The target was a bacterial anti-sigma factor antagonist.

Target sequence: MQGFQVKVEIDNPNAVFNMNGDLTHESQKRMLDAYEKVVSSKMQNILLDFSHVDYINSAGMSVIITILTKAQNAQQALFACGLSQHFQKIFDMVGLLKYMPHYDTKDEAMKNI

Starting antibody Fv: VH: QVQLVQSGAEVKKPGSSVKVSCKASGGNSEKLAISWVRQAPGQGLEWMGWILFIDDYTNYAQKFQGRVIITADESSNTAYMELNSLKSEDTAVYYCAKVHLGSTSDGDNTNTLFLDIWGQGTMVTVSS VL: DIVLTQTPLSLPVSLGDQASISCRSSQSHLFGNVKLTVHWYLQKPGQSPKLLIYKTSNRASGVPDRFSGSGSGTDFTLKISRVEAEDLGVYFCSQFDVIIPATFGAGTKLELK

In silico complex, binder last:
């Protein structure tokens, strides 16, 4: 297991993106491919689990914004969990969390979405 | 209150590059974000891109993607804008401006970003 | 992208007049339930722009109360109750968000008759 991985866990009407590794330009294809699986499955809610993501750069943030845009156009709600305190602060300061509400854990998120 | 001071005017030849600096004083670098906006003579304002100092997150206007590089030096509270492959159409005043950063806890459901403090501008003239 | 259309492009006035400047956006929302607001800047002759109004109706620090902003949906207005000589210059409306590229209106020149 080398580099970024994402596993999609489907529990209708919810899809969970279990991410592992760094969100960078190199993660783009895997993330977009994972999203297309969700589109074909007609999920209502998408949860991005960042608990195993330690680093997000400019390109990684752009990938997240692309998925948010696609989900909004498909009438899907996007949520986040497990962001480090550092990235929670960054996402909050730029206003990204207004589009993608954050929960501390996957379990907490699943109870509320 | 934060103040932004930009480097001086430049005269450049077509095909060259320019790098304009923007030094912030009176602020806290961990929350600093700088946007670049240009204004050609007699024209309106054109957004170029911005940078968040704490994580070097950058975003560029599509028009400038591939020609502009925005960087920051957190230790000196200075942002830089480099524009490559200059053309006569790039003749403009280049402004830096501080981006106001928001928070979900501000309690509104609206866009959060705006430009609250502007630098004095840097004239860049591109001529043969 | 969000297009901001300002009218009028030129507004000749006498000192003491009321002035009204319009900014119309191409859409009322960014994504989901996040609503668009506009910001207003004044660029006096030979000077850099300065923030007047943020998020449609909030006056920036030091801005006199003769300036007011209003609007919702796609229609936004800046009003000056009694124009003073220091108010002359070009007014720009703008929007800026983490997921939508920043844009400016074309500007409205407030000038003496």
């Amino acid at each position: 297991m080398q580099g970024f991985q994402v596993k999609v866990e489907i529990d209708n009407p919810n899809a969970v993106f279990n991410m592992n590794g760094d969100l960078t330009h190199e993660s783009q294809k895997r993330m977009l491919d994972a999203y297309e699986k969700v589109v074909s499955s007609k999920m209502q809610n998408i949860l991005l689990d960042f608990s195993h993501v330690d680093y997000i750069n400019s390109a990684g943030m752009s990938v997240i914004i692309t998925i948010l845009t696609k989900a909004q156009n498909a009438q899907q709600a996007l949520f986040a969990c497990g962001l480090s305190q550092h990235f929670q602060k960054i996402f909050d300061m730029v206003g990204l969390l207004k589009y993608m509400p954050h929960y501390d854990t996957k379990d907490e998120a699943m109870k509320n979405i | 209150q934060v103040q932004l001071v930009q480097s001086g005017a430049e005269v450049k030849k077509p095909g060259s590059s320019v790098k304009v600096s923007c030094k912030a004083s009176g602020g806290n670098s961990e929350k600093l974000a700088i946007s670049w906006v240009r204004q050609a003579p007699g024209q309106g304002l054109e957004w170029m891109g911005w940078i968040l100092f704490i994580d070097d997150y950058t975003n560029y206007a599509q028009k400038f993607q591939g020609r502009v590089i925005i960087t920051a030096d957190e230790s000196s509270n200075t942002a830089y804008m480099e524009l490559n492959s200059l053309k006569s159409e790039d003749t403009a005043v280049y402004y830096c401006a501080k981006v106001h950063l928001g928070s979900t806890s501000d309690g509104d459901n609206t866009n959060t970003l705006f430009l609250d403090i502007w630098g004095q501008g840097t004239m860049v003239t591109v001529s043969s | 992208d969000i297009v901001l259309t300002q009218t009028p492009l030129s507004l000749p006035v006498s000192l003491g007049d009321q002035a009204s400047i319009s900014c119309r956006s191409s859409q009322s929302h960014l994504f989901g339930n996040v609503k668009l607001t506009v910001h207003w800047y004044l660029q006096k002759p030979g000077q850099s722009p300065k923030l007047l109004i943020y998020k449609t109706s909030n006056r920036a620090s030091g801005v006199p109360d003769r300036f007011s902003g209003s609007g919702s949906g796609t229609d936004f207005t800046l009003k000056i109750s009694r124009v003073e000589a220091e108010d002359l210059g070009v007014y720009f409306c703008s929007q800026f968000d983490v997921i939508i590229p920043a844009t400016f209106g074309a500007g409205t020149k407030l000038e003496l008759k």

All structures, and all verdicts on whether a change strengthened, weakened or preserved binding, came from computation rather than measurement.

Trial 1 made H:L52->N and H:Y57->R in CDR-H2 (H: and L: mark the antibody's heavy and light chains, each numbered sequentially; target residues have no prefix). The pair was expected to hurt badly. H:L52 had grazed I90, M93 and V94, while H:Y57 had rested against S58 and M61. The variant could not be placed reliably on the target. Polar and charged groups probably suited this largely hydrophobic surface poorly, though neither change was tested alone. The starting design remained the incumbent.

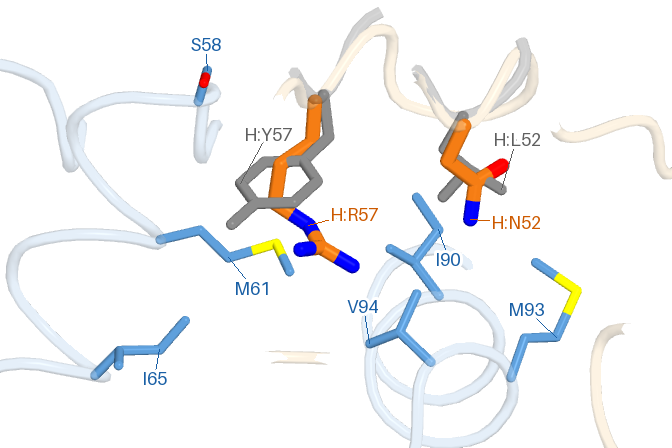
H:L52->N and H:Y57->R laid onto the earlier pose near S58, M61, I65, I90, M93 and V94, with old side chains gray, new ones orange and target residues blue. These views use one predicted model apiece and draw its polar contacts as dashes; a bond that most other predictions lack is treated as absent in the text.

In trial 2, H:S103->T in CDR-H3 left predicted binding about the same. Serine had hydrogen-bonded to D92, whereas threonine, with its extra methyl, simply leaned against it. Either the bond was worth little or the packing made up for it. The incumbent kept its serine.

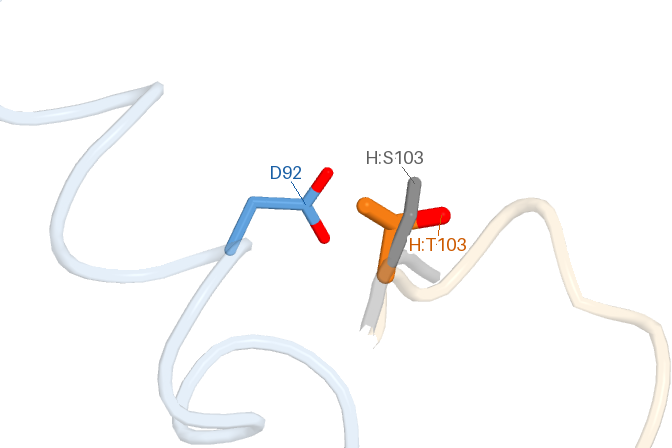
H:S103->T beside D92.

Trial 3 combined H:K31->E in CDR-H1 with H:D56->Q in CDR-H2, and the result was more likely to bind, by the model. The glutamate kept the lysine's contact with M93 and added packing and a salt bridge with K89. H:Q56 brushed S58, where the aspartate had made no lasting contact. Elsewhere, H:D55 gained a hydrogen bond to H86, and L:V98 met Y99. Reversing the charge beside K89 was a plausible source of the benefit, but the trial did not separate the two changes. Both passed into the new incumbent.

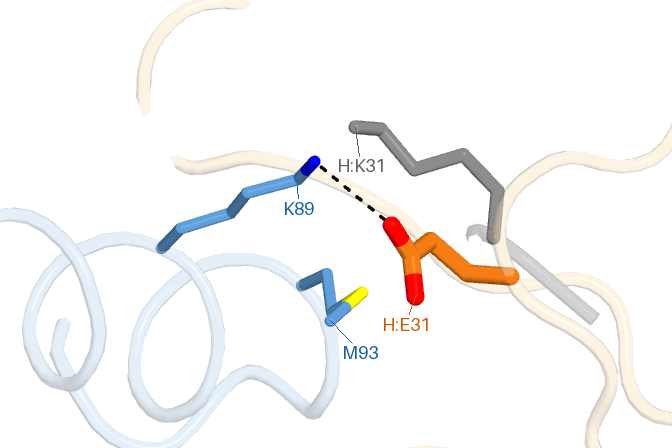
H:K31->E with K89 and M93.

Trial 4, H:Q56->E, was predicted to be neutral and was not kept. Both residues only skimmed S58, so the added negative charge apparently had little to interact with.

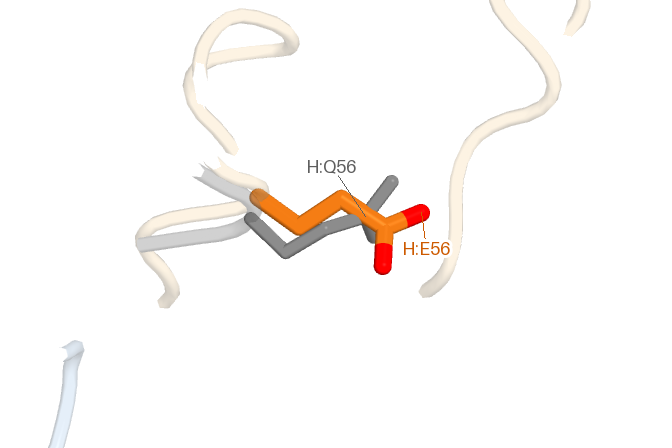
H:Q56->E, with no target residue close enough to draw.

Trial 5 paired H:Q56->E with L:F31->Y in CDR-L1, and was expected neither to help nor to hurt. H:E56 now formed a backbone hydrogen bond with S58. The tyrosine lay against Q72 and Y99 as the phenylalanine had, but no longer against T69. Either aromatic ring seemed adequate here, and the incumbent stood.

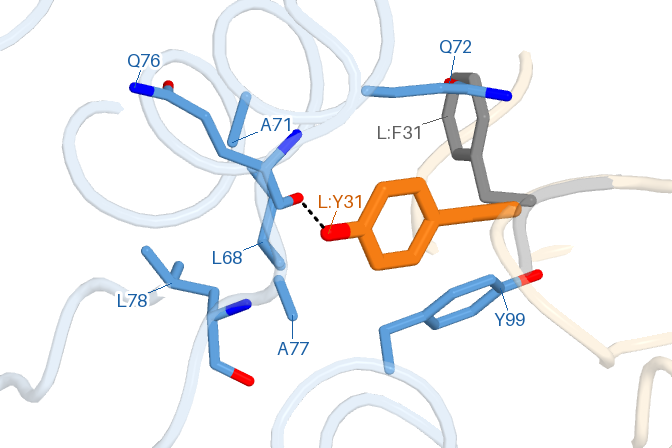
L:F31->Y among target residues including L68, A71, Q72 and Y99.

With L:L30->I in CDR-L1, trial 6 was about as likely to bind as the incumbent, by the model. Isoleucine took over the leucine's contact with Y99, although L:V98 lost its own contact with that residue. A hydrophobic side chain of equal size appeared to serve equally well, and the leucine stayed.

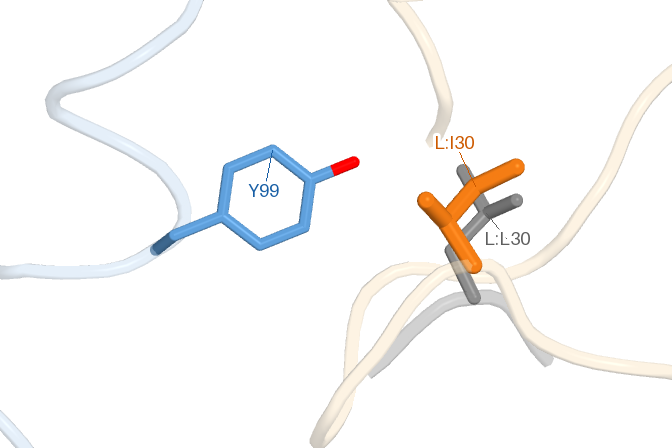
L:L30->I next to Y99.

Trial 7 introduced H:T104->N in CDR-H3 and L:D97->L in CDR-L3, which together were expected to hurt severely. H:T104 had held D92 through backbone and side-chain hydrogen bonds while nestling against D92, L97 and K98. L:D97 had both packed against Y99 and hydrogen-bonded to it. Neither replacement kept a stable contact, and the H:E31 salt bridge to K89 and the L:L30 contact with Y99 also disappeared. Leucine's side chain cannot hydrogen-bond, and asparagine may have fitted the threonine's niche poorly, but the blame could not be divided. Both were dropped.

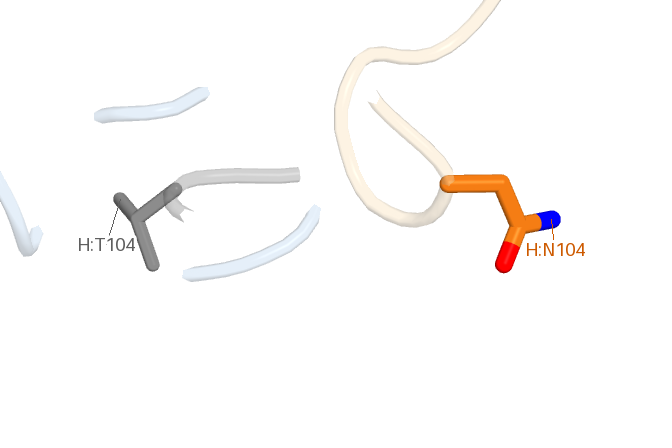
H:T104->N, with the old binder laid onto the new pose and no target residue near enough to draw.

Trial 8 tested L:G32->Q in CDR-L1, with no appreciable effect on predicted binding. The glycine's backbone hydrogen bond to Q72 gave way to glancing contacts with Q72 and Q75, and L:V34 came away from K98. That bond therefore seemed dispensable. The incumbent was unchanged.

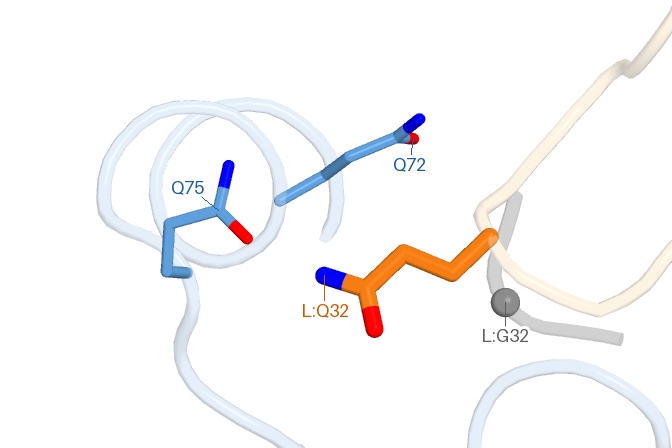
L:G32->Q near Q72 and Q75.

In trial 9, H:L101->W in CDR-H3 and L:G32->I made the design far less likely to bind, by the model. The tryptophan reached V94 as well as the leucine's partner M93, while L:I32 merely grazed Q72 in place of the glycine's hydrogen bond. H:L52 gained packing with I90, and L:D97 a salt bridge with K98. However, H:G102 lost its backbone-to-backbone bond with M93, and H:S103 and H:T104 lost hydrogen bonds to D92. Since glutamine had been tolerated at L:32, displacement of CDR-H3 by the bulky indole was a reasonable suspicion, though the isoleucine could have contributed. Neither change was retained.

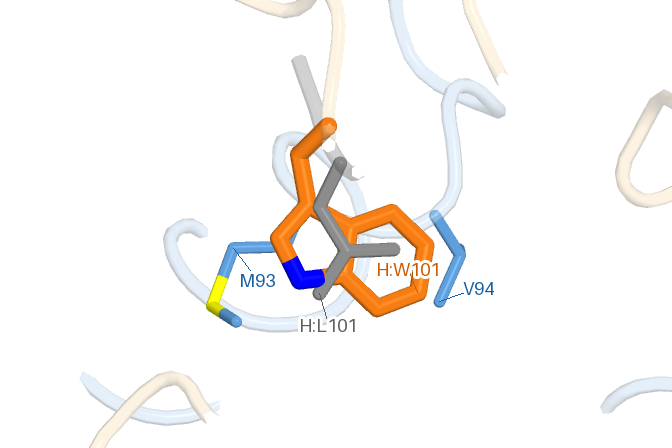
H:L101->W with M93 and V94.

Trial 10 made the adjacent changes H:G102->W and H:S103->Y, and was expected to hurt greatly. The glycine's main-chain bond with M93 was replaced by faint tryptophan contacts along D92 to G95. The tyrosine lay on D92 and M93 without the serine's hydrogen bond. H:T110 also lost its backbone bond to K98, and L:L30 and L:V98 left Y99. The loop probably ran too close to the target helix to accommodate two large rings, and the incumbent stayed in place.

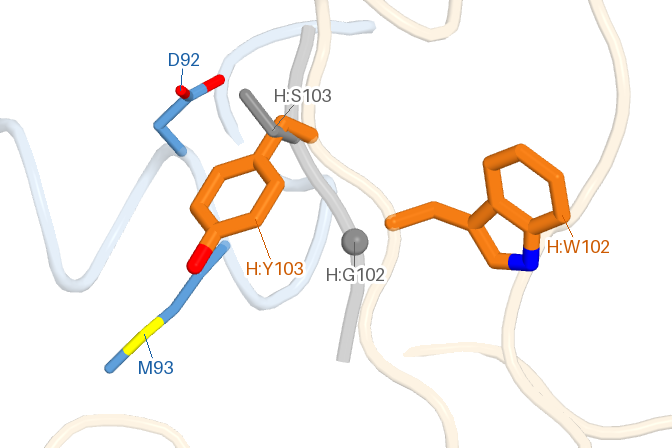
H:G102->W and H:S103->Y beside D92 and M93.

H:T104->S, in trial 11, came out level with the incumbent in the prediction and was not adopted. Serine preserved the backbone hydrogen bond to D92 but gave up the side-chain bond and the packing with D92, L97 and K98. Alongside trial 7, this suggested that the backbone's placement mattered more than the threonine's other contacts.

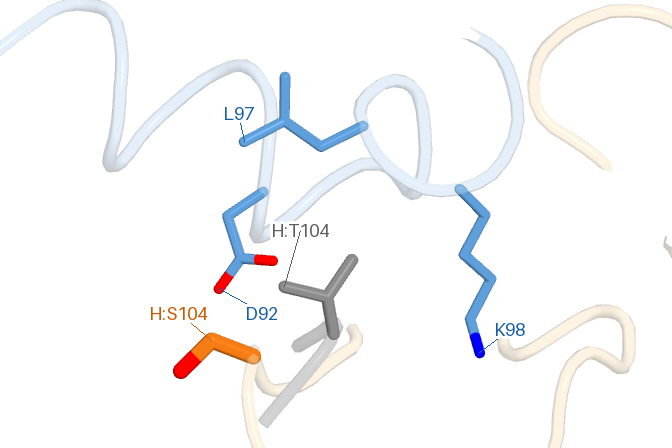
H:T104->S with D92, L97 and K98.

Trial 12 joined H:Q56->N to L:I99->F in CDR-L3, and the model rated the variant much less likely to bind. Asparagine skimmed S58 just as glutamine had. The phenylalanine kept I65 and Y99 as partners but exchanged L68 for L96. New contacts formed between H:Y57 and I65 and between H:N111 and Y99, yet H:W50 left V94, and the hydrogen bonds from H:D55 to H86 and H:G102 to M93 broke. The larger ring may have shifted the whole antibody, although it was not tested alone. The pair was discarded.

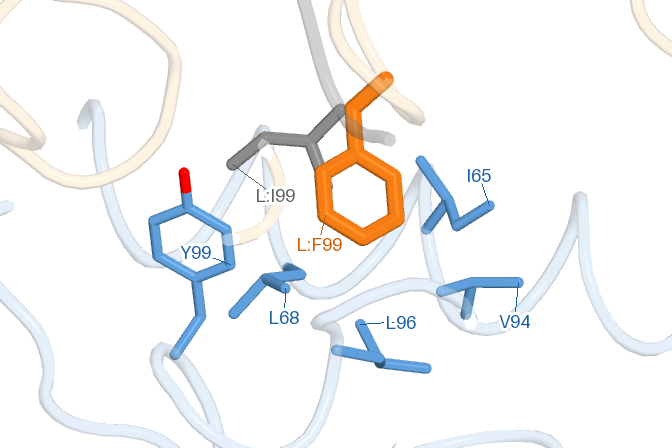
L:I99->F among I65, L68, V94, L96 and Y99.

Trial 13 made H:D55->I in CDR-H2, which was expected to help. The aspartate had hydrogen-bonded to H86, whereas isoleucine settled against M61 and I90. Its neighbours also gained packing, H:L52 with V94 and H:Y57 with S62 and I65. Meanwhile H:T110 lost its backbone bond to K98, and L:F31 its contact with T69. Burying a carboxylate beside nonpolar groups is costly, so covering this patch with a hydrophobic side chain probably outweighed the lost bonds. This variant became the incumbent.

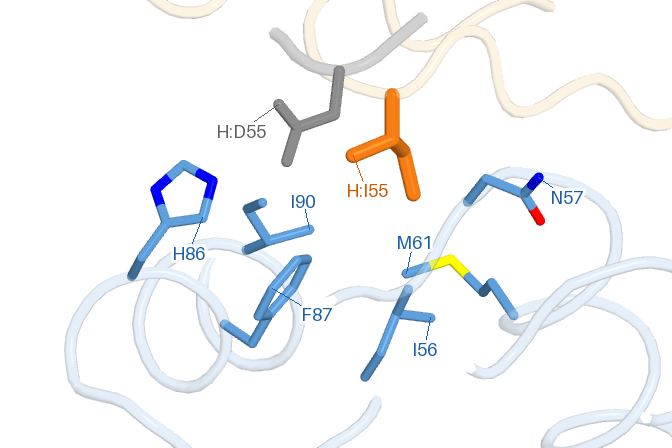
H:D55->I among I56, N57, M61, H86, F87 and I90.

In trial 14, H:Q56->G made no real difference to modelled binding. The backbone hydrogen bond that H:Q56 now made with S58 survived removal of the side chain, and H:T110 regained its bond to K98. The glutamine side chain seemed to contribute little, but it remained in the incumbent.

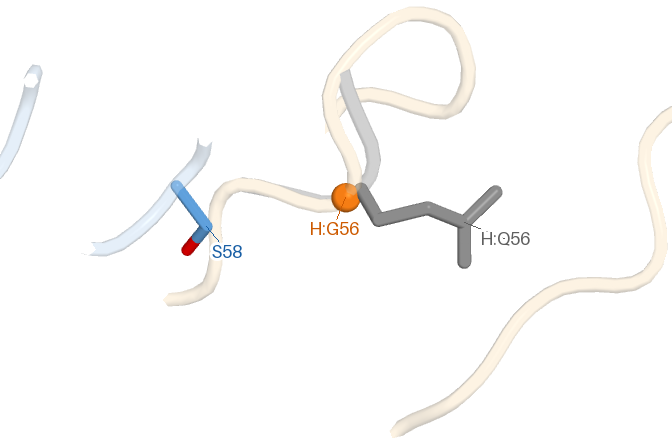
H:Q56->G beside S58.

Trial 15, H:T58->L in CDR-H2, gave a design less likely to bind, by the model, and was set aside. Both residues made only marginal contact with S58, so the contacts did not explain the result.

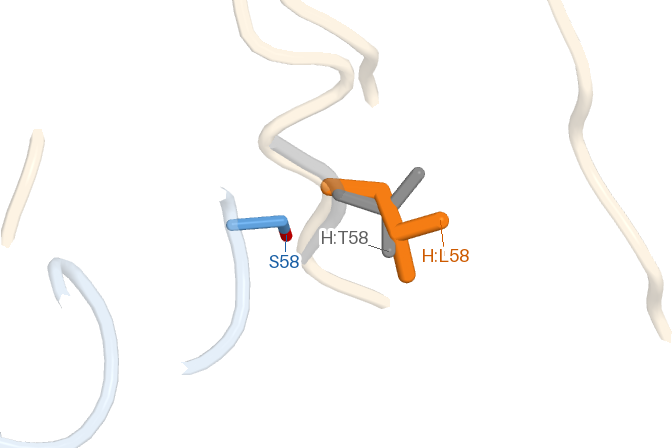
H:T58->L near S58.

Trial 16 combined H:Q56->G with L:L36->I in CDR-L1, and was expected to leave binding much as it was. Glycine again kept the backbone bond to S58, and neither residue at L:36 engaged the target consistently. H:I55 picked up N57 while L:I99 let go of I65, perhaps an even exchange. Neither change was carried forward.

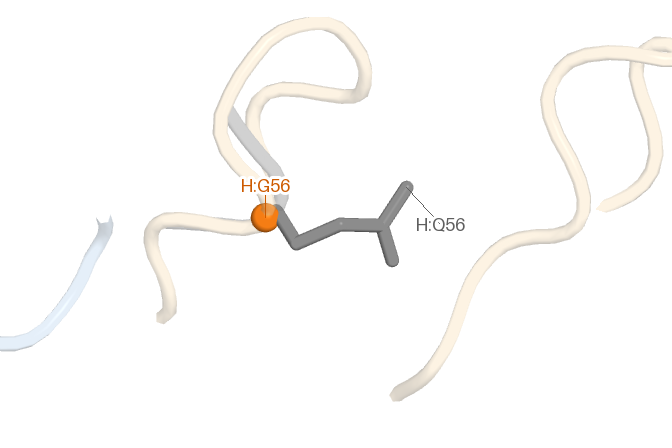
H:Q56->G, with no target residue within drawing range.

The best design overall was the incumbent from trial 13, carrying H:K31->E, H:D55->I and H:D56->Q. By the model, it was far more likely to bind than the starting design, and its interface was predicted with confidence.

Final antibody Fv: VH: QVQLVQSGAEVKKPGSSVKVSCKASGGNSEELAISWVRQAPGQGLEWMGWILFIIQYTNYAQKFQGRVIITADESSNTAYMELNSLKSEDTAVYYCAKVHLGSTSDGDNTNTLFLDIWGQGTMVTVSS VL: DIVLTQTPLSLPVSLGDQASISCRSSQSHLFGNVKLTVHWYLQKPGQSPKLLIYKTSNRASGVPDRFSGSGSGTDFTLKISRVEAEDLGVYFCSQFDVIIPATFGAGTKLELK

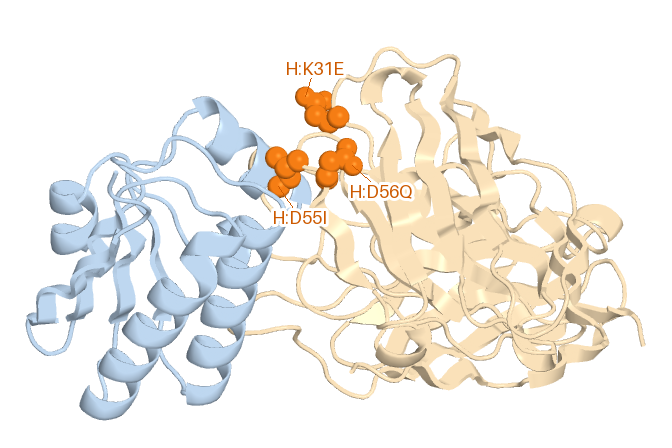
The whole final complex, with the target pale blue, the binder pale orange and the side chains that differ from the start as orange spheres.

Taken together, the predictions favored hydrophobic cover for the target's helical surface at M61, I65, I90, M93 and V94. This came from H:W50, H:L52, H:I54, H:I55, H:Y57, H:L101 and H:L113, with isoleucine at H:55 the only change shown to help by itself. Around that surface, the favored design placed acids opposite lysines, H:E31 at K89 and H:D108 at K98, and kept small residues at H:102 to H:104 for hydrogen bonding to D92 and M93. Its light chain surrounded Y99 with nonpolar side chains at L:30, L:31, L:34, L:98 and L:99, plus a hydrogen bond from L:D97.

The model tolerated glutamine, glutamate or glycine at H:56, glutamine at L:32, and conservative swaps at H:103, H:104, L:30 and L:31. It disfavored leucine at H:58. On the evidence of paired changes only, it also argued against polar or charged replacements at H:52 and H:57, giving up the hydrogen bonds of both H:T104 and L:D97, and large aromatics at H:101 to H:103 or L:99, where new contacts came at the cost of existing hydrogen bonds.